Designing a minibinder against a phosphonate transporter's ATP-binding protein

The target was the ATP-binding protein of a phosphonate ABC transporter, the component that powers transport by hydrolysing ATP. The site spanned helices and loops, mixing positively charged side chains with hydrophobic patches. The binder was a helical protein of 94 residues. Every structure and binding outcome here came from modelling and scoring the interface on a computer, not from measurement.

Target sequence: MLSVRNIAKRLPDGRLLLKNISFEVEKGEFVGILGESGVGKTVLLRCINGLTQPDHGEVIINGINGDGGPQKINEKRGQELRKIRRKIGMIFQGSILVKRLSVLENVLTGGLGRISTVRSLLYGFTDEEVDSALGAIDKVGIRSLAYRRAETLSGGEMQRAAIARAIFQEPCLLLADEPVSNLDPKNTEAVLDYLKPLTQEMAIIGVFHAPKIVSQYCTRAIGIRDGNVVYDGNPFLSDNTLEAIYSTGKHAPGATVDKTFPSPRETVTEWKQEDKDGAAMQIS

Starting binder: GEEEKEEIEKELERIEKLQEKYISNEDLREDLLELARDILEDEDYDYEEIAERLKEIIEKHGVTEEQIQDILLVFMNSDLYMDFIDALQEIKIQ

Predicted starting complex, target first:
């Protein structure tokens, strides 16, 4: 599905933020990315979505509509990149909606990448498209709000509407940048309860502040420290693993990558380098 | 080809009409239309450049959050909409 290979990224101020990031993600996985604030989790999602170009490395996505072989996102520009990004859903922290439009109208805009501009301008959306958008709104638990203007929504309701817009896009990969950071506990649970079943149709990569969310909802955890992957494996993180990911100014206590949850495409080659016996099997 | 160029000009005409409806600042309309033209005509235009130019336009004209909503209404039915919504999310305009 997704291959992130040796990604490096330097910020405009010259700081090397990402040094050598590699991992694989398959359909059915919900990957939680953890790390200290400012370690580069958001920048990594931007590289994957093609919103930012990495200085080195590759982002490869395959299995998009069965259109053939792998697509290197970082080598695409213009219309080619737009076609690939139409299959990548992106949920931002505090997503922007068009406040004067209804929830339904906002969600329908997620389909504009796959709907002809001429048809949408001349005929509007079909009954099937509207029903599909209402289905997405129902999945995030705000069906009763479908006809309300976005400006009348609470922050949690707005975020659910943004998730519905991303679902209506029909992505193969969903990227979520702190999708619940501004939500109270009930809305947090509701959003994550709706995100997790989507793994039946796609892969999900989420950036989270709280490790507890990753252990409760994700199928896999990736920890980033000092521009490198320092953990990749089981979402049930030990205190030693958490210290390796979040300890500032301390020596890492021998951080290891847990290979019980490898990606299927690079498993054999990389496992020989990671010192884990027999952990070459796909966990998805 | 000639069909692609004609389609681009039709899209720019739609954008120009909608701008007159929702955006009162003529200089802002001109900058946005120029950006839209550059994106549509240059198949190699990259996303970071779109975001940088949109940020410059926002800063140049002191574009408020309310005016961002007007811009979104102008572009909501165009090929540029998802590019603009994504770029605005990256800028994180208050």
């Amino acid at each position: 599905m997704l291959s992130v290979r040796n990604i490096a990224k330097r910020l405009p101020d010259g700081r090397l933020l990402l040094k050598n990031i590699s991992f694989e993600v398959e359909k059915g996985e919900f990957v939680g990315i953890l790390g200290e604030s400012g370690v580069g989790k958001t920048v990594l999602l931007r590289c994957i979505n093609g919103l930012t170009q990495p200085d080195h490395g590759e982002v490869i996505i395959n299995g998009i509509n069965g259109d053939g072989g792998p697509q290197k996102i970082n080598e695409k520009r213009g219309q080619e990149l737009r076609k690939i990004r139409r299959k990548i859903g992106m949920i931002f922290q505090g997503s922007i909606l068009v406040k004067r439009l209804s929830v339904l109208e906002n969600v329908l805009t997620g389909g504009l990448g796959r709907i002809s501009t001429v048809r949408s301008l001349l005929y509007g959306f079909t009954d099937e498209e509207v029903d599909s958008a209402l289905g997405a709104i129902d999945k995030v638990g705000i069906r009763s709000l479908a006809y309300r203007r976005a400006e009348t929504l609470s922050g949690g309701e707005m975020q659910r509407a943004a998730i519905a817009r991303a679902i209506f896009q029909e992505p193969c990969l969903l990227l979520a940048d702190e999708p619940v950071s501004n939500l109270d506990p009930k809305n947090t649970e509701a959003v994550l309860d709706y995100l997790k079943p989507l793994t039946q149709e796609m892969a999900i990569i989420g950036v989270f502040h709280a490790p507890k969310i990753v252990s409760q909802y994700c199928t896999r955890a990736i920890g980033i420290r000092d521009g490198n992957v320092v953990y990749d494996g089981n979402p049930f993180l030990s205190d030693n693993t958490l210290e390796a990911i979040y300890s500032t100014g301390k020596h890492a206590p021998g951080a290891t990558v847990d290979k019980t949850f490898p990606s299927p495409r690079e498993t054999v080659t990389e496992w020989k380098q990671e010192d884990k016996d027999g952990a070459a099997m796909q966990i998805s | 080809g000639e069909e692609e160029k004609e389609e681009i000009e039709k899209e720019l005409e739609r954008i120009e009409k909608l701008q007159e409806k929702y955006i009162s600042n003529e200089d802002l309309r001109e900058d946005l239309l120029e950006l839209a033209r550059d994106i549509l005509e240059d198949e190699d235009y990259d996303y970071e450049e779109i975001a940088e130019r949109l940020k410059e336009i926002i800063e140049k004209h002191g574009v408020t959050e309310e005016q961002i909503q007007d811009i979104l209404l102008v572009f909501m039915n165009s090929d540029l909409y998802m590019d603009f919504i994504d770029a605005l999310q990256e800028i994180k305009i208050q």

The target's Lys9, Arg77, Arg82, Arg85, Lys99 and Arg100 supplied much of the site's charge, while Leu51, Ile96, Val98, Leu101 and Leu121 offered nonpolar surface. Each candidate was made by mutating the baseline, meaning the best binder so far, and was then compared with it.

The first candidate carried Tyr81→Lys in the binder's fifth helix, where the tyrosine had rested against the target's Thr109 and Leu112. Predicted affinity was essentially unchanged, and the starting design remained the baseline. The lysine still reached Leu112 and added a hydrogen bond to Thr117. Its long hydrocarbon stem and polar tip may have made up for the missing ring.

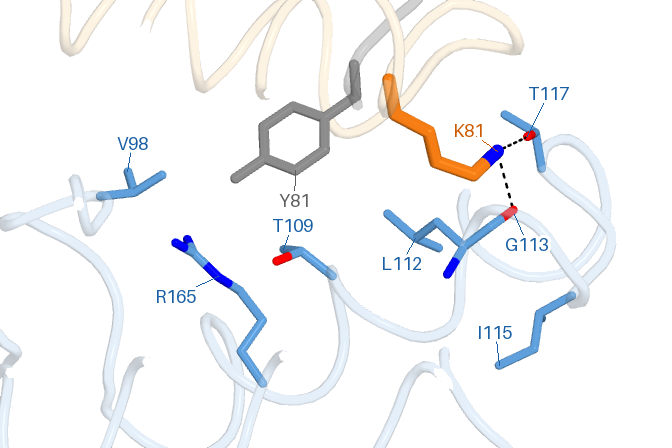
Tyr81→Lys near the target's Thr109, Leu112 and Thr117, with the old side chain in gray, the new one in orange and target residues in blue. Only one of the repeated predictions is pictured each time, with dashes for its possible hydrogen bonds; the text follows the consensus of the predictions, so the two can differ.

Asp46→Thr changed the loop leading into the binder's third helix, where the aspartate had packed against the target's Arg77. This candidate scored above the baseline and replaced it. Threonine touched both Arg77 and the target's Gln53, and the binder's nearby Asp44 formed a salt bridge with Arg77. A small, branched side chain may have seated the loop better while a neighbour supplied the negative charge.

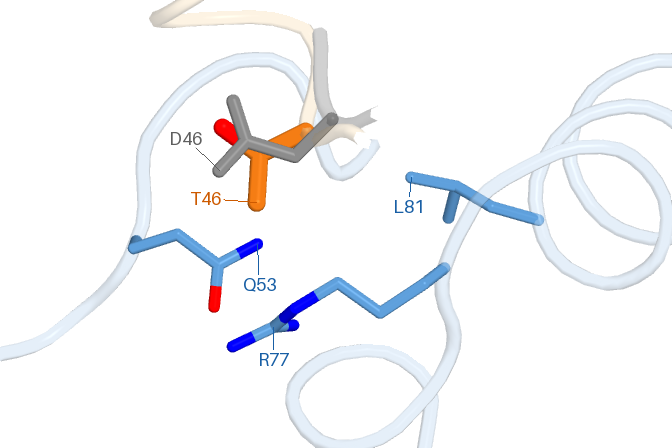
Asp46→Thr beside the target's Gln53 and Arg77.

Next came Asp79→Phe, in the loop before the fifth helix. The aspartate had made a backbone hydrogen bond to the target's Arg82 and salt bridges with Arg82 and Arg86. Predicted binding was weaker, so aspartate stayed. The phenylalanine lay against Arg82 and Thr117, but the polar links were gone. A nonpolar ring was probably a poor partner for arginines that could otherwise donate hydrogen bonds.

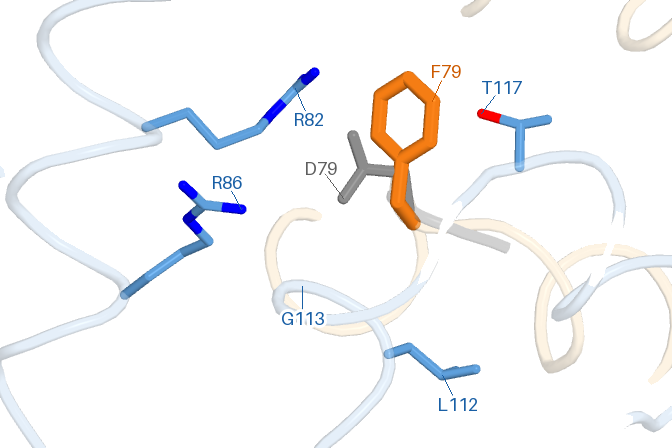
Asp79→Phe with the target's Arg82, Arg86 and Thr117.

Glu48→Lys/Glu65→Leu/Leu80→Glu altered the third, fourth and fifth helices together. Glu48 had formed a salt bridge with the target's Lys9, along with hydrogen bonds and packing across Leu51, Thr52 and Gln53. Glu65 had only grazed Lys99, and Leu80 had only grazed Arg82. Predicted affinity fell sharply and the candidate was dropped. It could not be placed on the target with confidence, so there were no reliable new contacts to read. Putting a positive charge opposite Lys9 was the likeliest cause, although the other mutations may have contributed.

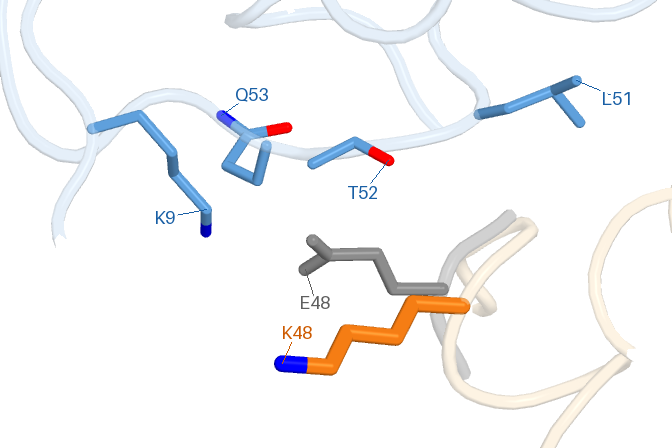
Glu48→Lys near the target's Lys9, Leu51, Thr52 and Gln53.

Gln69→Trp/Asp70→Trp changed adjacent positions in the fourth helix. The glutamine had hydrogen-bonded to the backbone of the target's Leu97 and Lys99, and the aspartate had paired with Arg100. The candidate scored far below the baseline and was discarded. Its binding position was too uncertain to interpret. Tryptophan offers neither glutamine's amide nor aspartate's charge, and the bulky rings may also have crowded the target's loop. Their separate effects remained unknown.

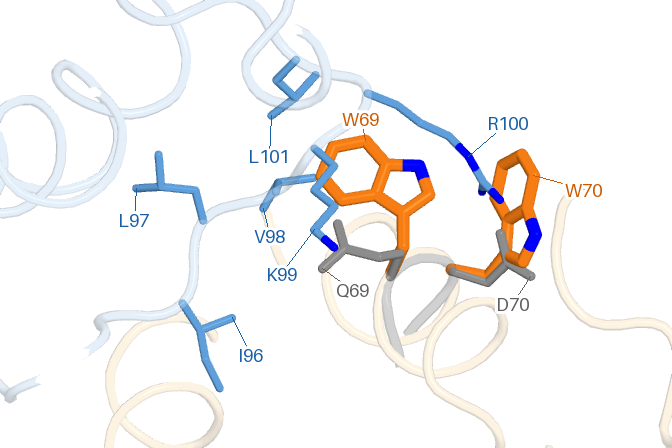
Gln69→Trp/Asp70→Trp laid onto the earlier design's pose, beside the target's Leu97, Lys99 and Arg100.

Tyr47→Met/Glu48→Arg acted on the start of the third helix. Tyr47 had packed against the target's Leu51, Leu81 and Arg85 and hydrogen-bonded to Arg85, while Glu48 had held Lys9 and the stretch from Leu51 to Gln53. The modelled interaction got weaker, and the baseline stood. Methionine kept the packing on Leu51 and Arg85, but arginine merely brushed Leu51 and Thr52, losing the salt bridge and hydrogen bonds. Suspicion again fell on a positive charge at position 48, though that mutation was not tested alone.

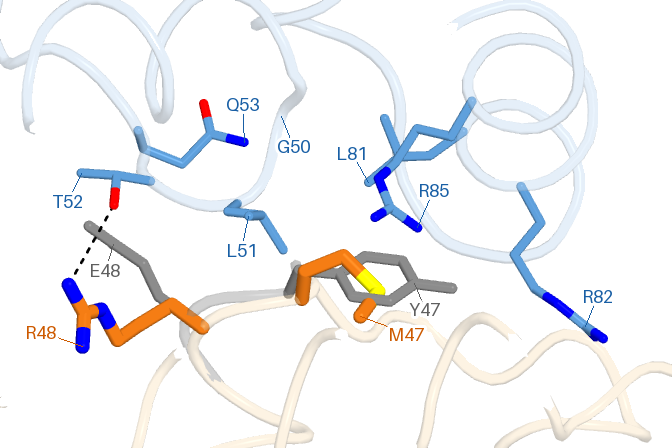
Tyr47→Met/Glu48→Arg with the target's Leu51, Thr52, Gln53 and Arg85.

Asn77→Arg/Glu90→Met combined a mutation just after the fourth helix with one in the fifth. Asn77 had made only slight contact with the target's Ser120, whereas Glu90 had packed against Arg46 and formed a salt bridge with it. Predicted affinity rose, and this became the baseline. The binder's new arginine lightly touched Leu121, and the methionine settled against Leu51. Covering that leucine may have been worth more than the salt bridge, since water competes strongly for exposed charges, but the gain could only be credited to the pair.

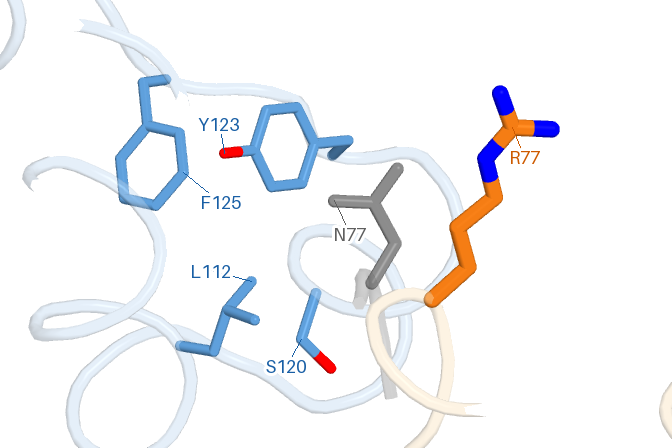
Asn77→Arg near the target's Leu112, Ser120 and Tyr123.

The next candidate was Arg14→Phe/Tyr47→Met/Asp79→Asn. Arg14, in the first helix, had leaned on the target's Leu121. Tyr47 had contacted Leu51, Leu81 and Arg85, and Asp79 had engaged Arg82 and Arg86. Predicted binding was stronger, and all three mutations were carried forward. Phenylalanine gave Leu121 a nonpolar partner, methionine covered Leu51 and Arg85, and asparagine kept the backbone hydrogen bond to Arg82 without the salt bridges. The binder's second helix also gained contacts with the target's Gln79 and Arg82. No single mutation could claim the improvement, but the presence of Met47 here strengthened the case that Arg48 had caused the earlier decline.

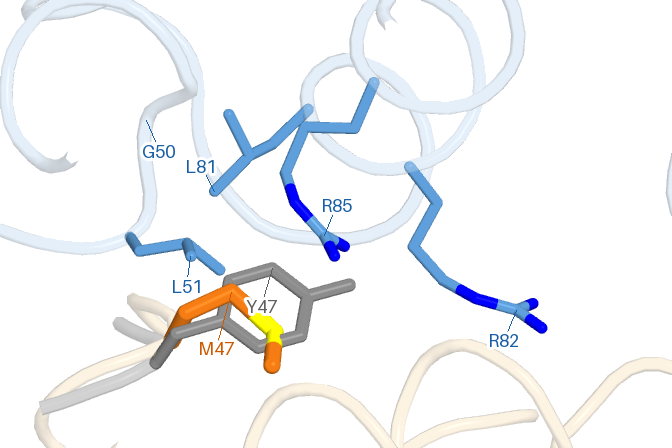
Tyr47→Met among the target's Leu51, Leu81 and Arg85.

Met76→Ser changed the end of the fourth helix, where the methionine had packed against the target's Leu101 and Tyr123. Predicted affinity increased, making this the new baseline. The packing gave way to a backbone hydrogen bond with Tyr123. A smaller side chain may have let the end of the helix approach the target closely enough to form that bond.

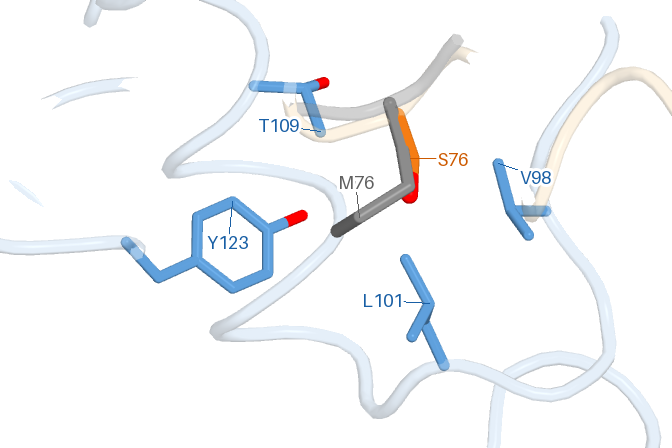
Met76→Ser near the target's Leu101 and Tyr123.

Ser76→Leu then replaced that serine, whose contact had been the backbone hydrogen bond to Tyr123. The candidate scored below the baseline, so serine was retained. Leucine packed against Leu101 and Tyr123 much as methionine had, and the hydrogen bond disappeared. The binder's Gln69 also lost its bond to the backbone of Leu97. Both larger residues thus fared worse than serine, suggesting that space was tight despite the hydrophobic surroundings.

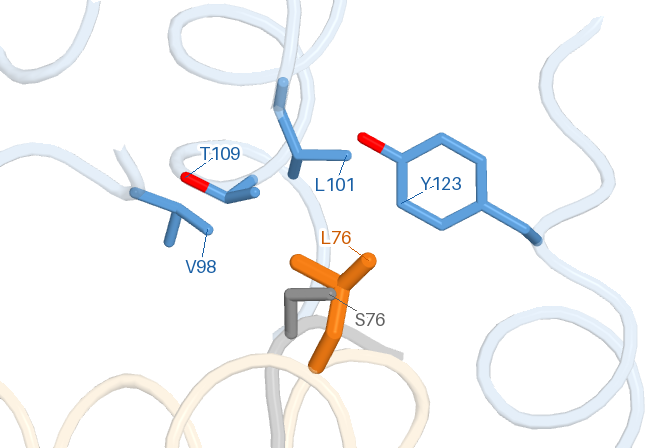
Ser76→Leu with the target's Val98, Leu101 and Tyr123.

Glu7→Ser lay in the first helix, where the glutamate had just reached the target's Thr117. Predicted affinity held steady and the mutation was not adopted. Serine made the same glancing contact, so this peripheral position probably contributed little.

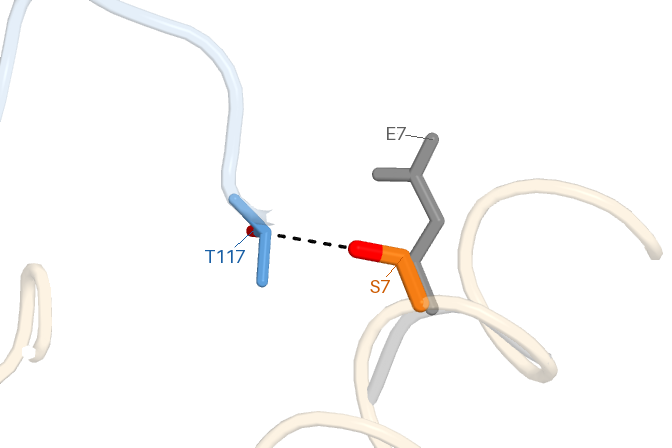
Glu7→Ser near the target's Thr117.

In the second helix, Ile39→Met replaced a residue that had packed against the target's Arg82 and made a backbone hydrogen bond to Gln79. The candidate scored about level with the baseline, which was kept. Methionine's backbone bonded to Arg82 instead, while the binder's Asn79 lost its backbone bond to that arginine and Tyr81 lost a hydrogen bond to Arg165. The contacts did not clearly explain why these shifts cost so little.

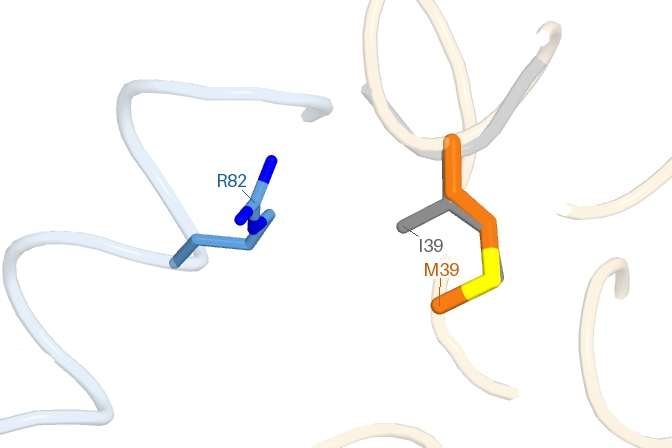
Ile39→Met beside the target's Arg82.

Glu41→Lys/Asp44→Ser changed the second helix and the following loop. Glu41 had skimmed the target's Gln79, and Asp44 had packed against Arg77 and formed a salt bridge with it. The modelled interaction was about as strong as before, and neither mutation was kept. Lysine found no lasting partner and serine scarcely reached Arg77, but the binder's Thr46 picked up packing against that arginine. The salt bridge appeared dispensable, perhaps because its neighbour compensated.

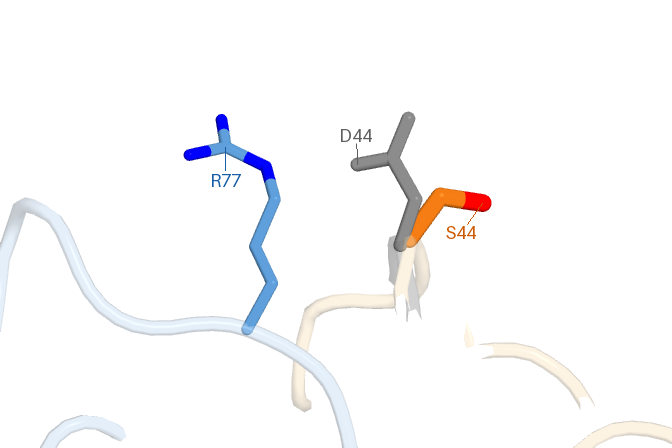
Asp44→Ser beside the target's Arg77.

Ile68→Met altered a fourth-helix residue that had no consistent contact with the target. Predicted binding hardly changed, leaving the baseline in place. Methionine also stayed out of the interface, although the binder's Leu88 gained packing against Ile96. Exchanging similar hydrophobic residues away from the target was apparently tolerated.

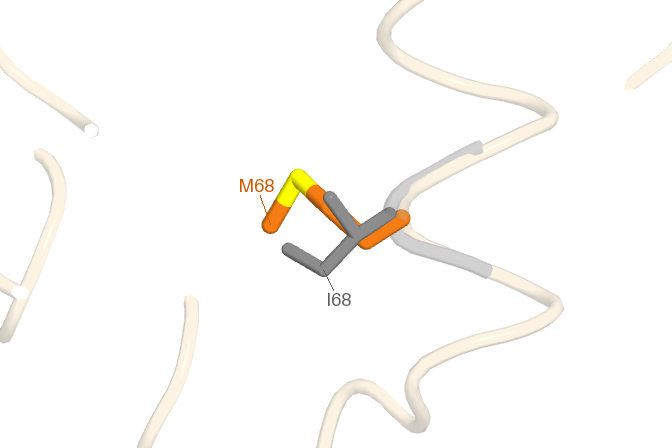
Ile68→Met, with no target residue close enough to be drawn.

Asn79→Glu changed the loop residue that had hydrogen-bonded to the target's Arg82 through both backbone and side chain. Predicted affinity stayed about the same, and asparagine remained. Glutamate preserved the backbone bond and restored salt bridges with Arg82 and Arg86. Taken with the aspartate and phenylalanine results, this suggested that the position needed a polar partner for Arg82 more than a charge.

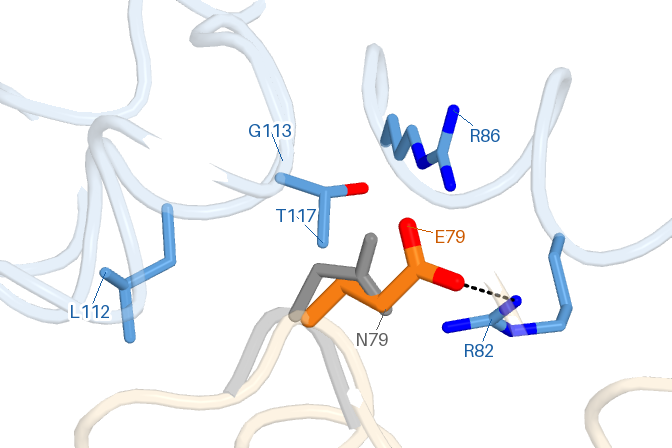
Asn79→Glu with the target's Arg82 and Arg86.

Glu43→Asp shortened a side chain in the loop after the second helix, where glutamate had loosely touched the target's Arg77, Gly78 and Gln79. The score was much like the baseline's, so the mutation was set aside. Aspartate kept the same charge and faint contacts, which probably explained the indifference.

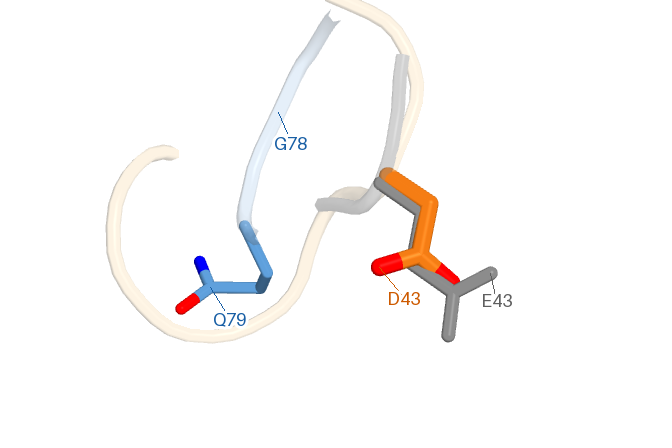
Glu43→Asp near the target's Gly78 and Gln79.

The best design overall was the one reached with Met76→Ser, carrying Arg14→Phe/Asp46→Thr/Tyr47→Met/Met76→Ser/Asn77→Arg/Asp79→Asn/Glu90→Met. It scored far above the starting binder, and its interface was modelled with confidence.

Final binder: GEEEKEEIEKELEFIEKLQEKYISNEDLREDLLELARDILEDEDYTMEEIAERLKEIIEKHGVTEEQIQDILLVFSRSNLYMDFIDALQMIKIQ

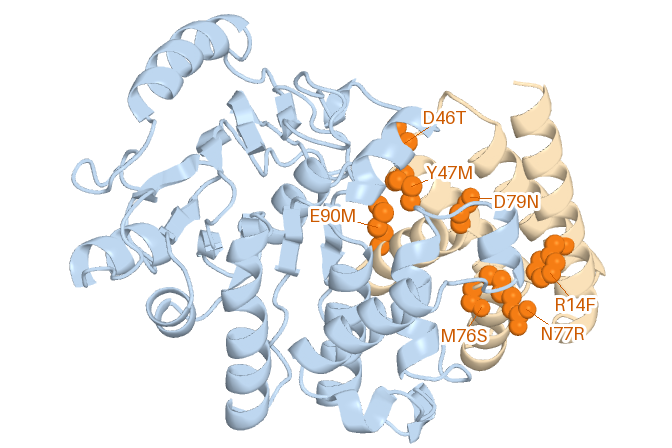
The whole final complex, with the target in pale blue, the binder in pale orange and side chains that differ from the start as orange spheres.

The predictions favored a binder with polar anchors around well-fitted hydrophobic contacts. The binder's Glu48 paired with the target's Lys9, Gln69 bonded to the backbone of Leu97 and Lys99, and Asp70 met Arg100. Its Asp83 and Asp86 faced Arg82 and Arg85, and Gln89 bonded to the backbone of Ile96, though these positions were never varied. For nonpolar cover, the best design placed Met47 and Met90 on the target's Leu51, Phe14 on Leu121, Leu72 and Leu73 on Val98, and Ile85 on Ile96.

The clearest single-residue preferences in the modelled binder were threonine over aspartate at 46, a small serine at 76, and a polar residue, charged or not, at 79. The predictions argued against larger hydrophobic residues at 76, phenylalanine at 79, paired tryptophans at 69 and 70 and, less directly, a positive charge at 48. Despite the target's many arginines, extra salt bridges alone did not guarantee stronger predicted binding.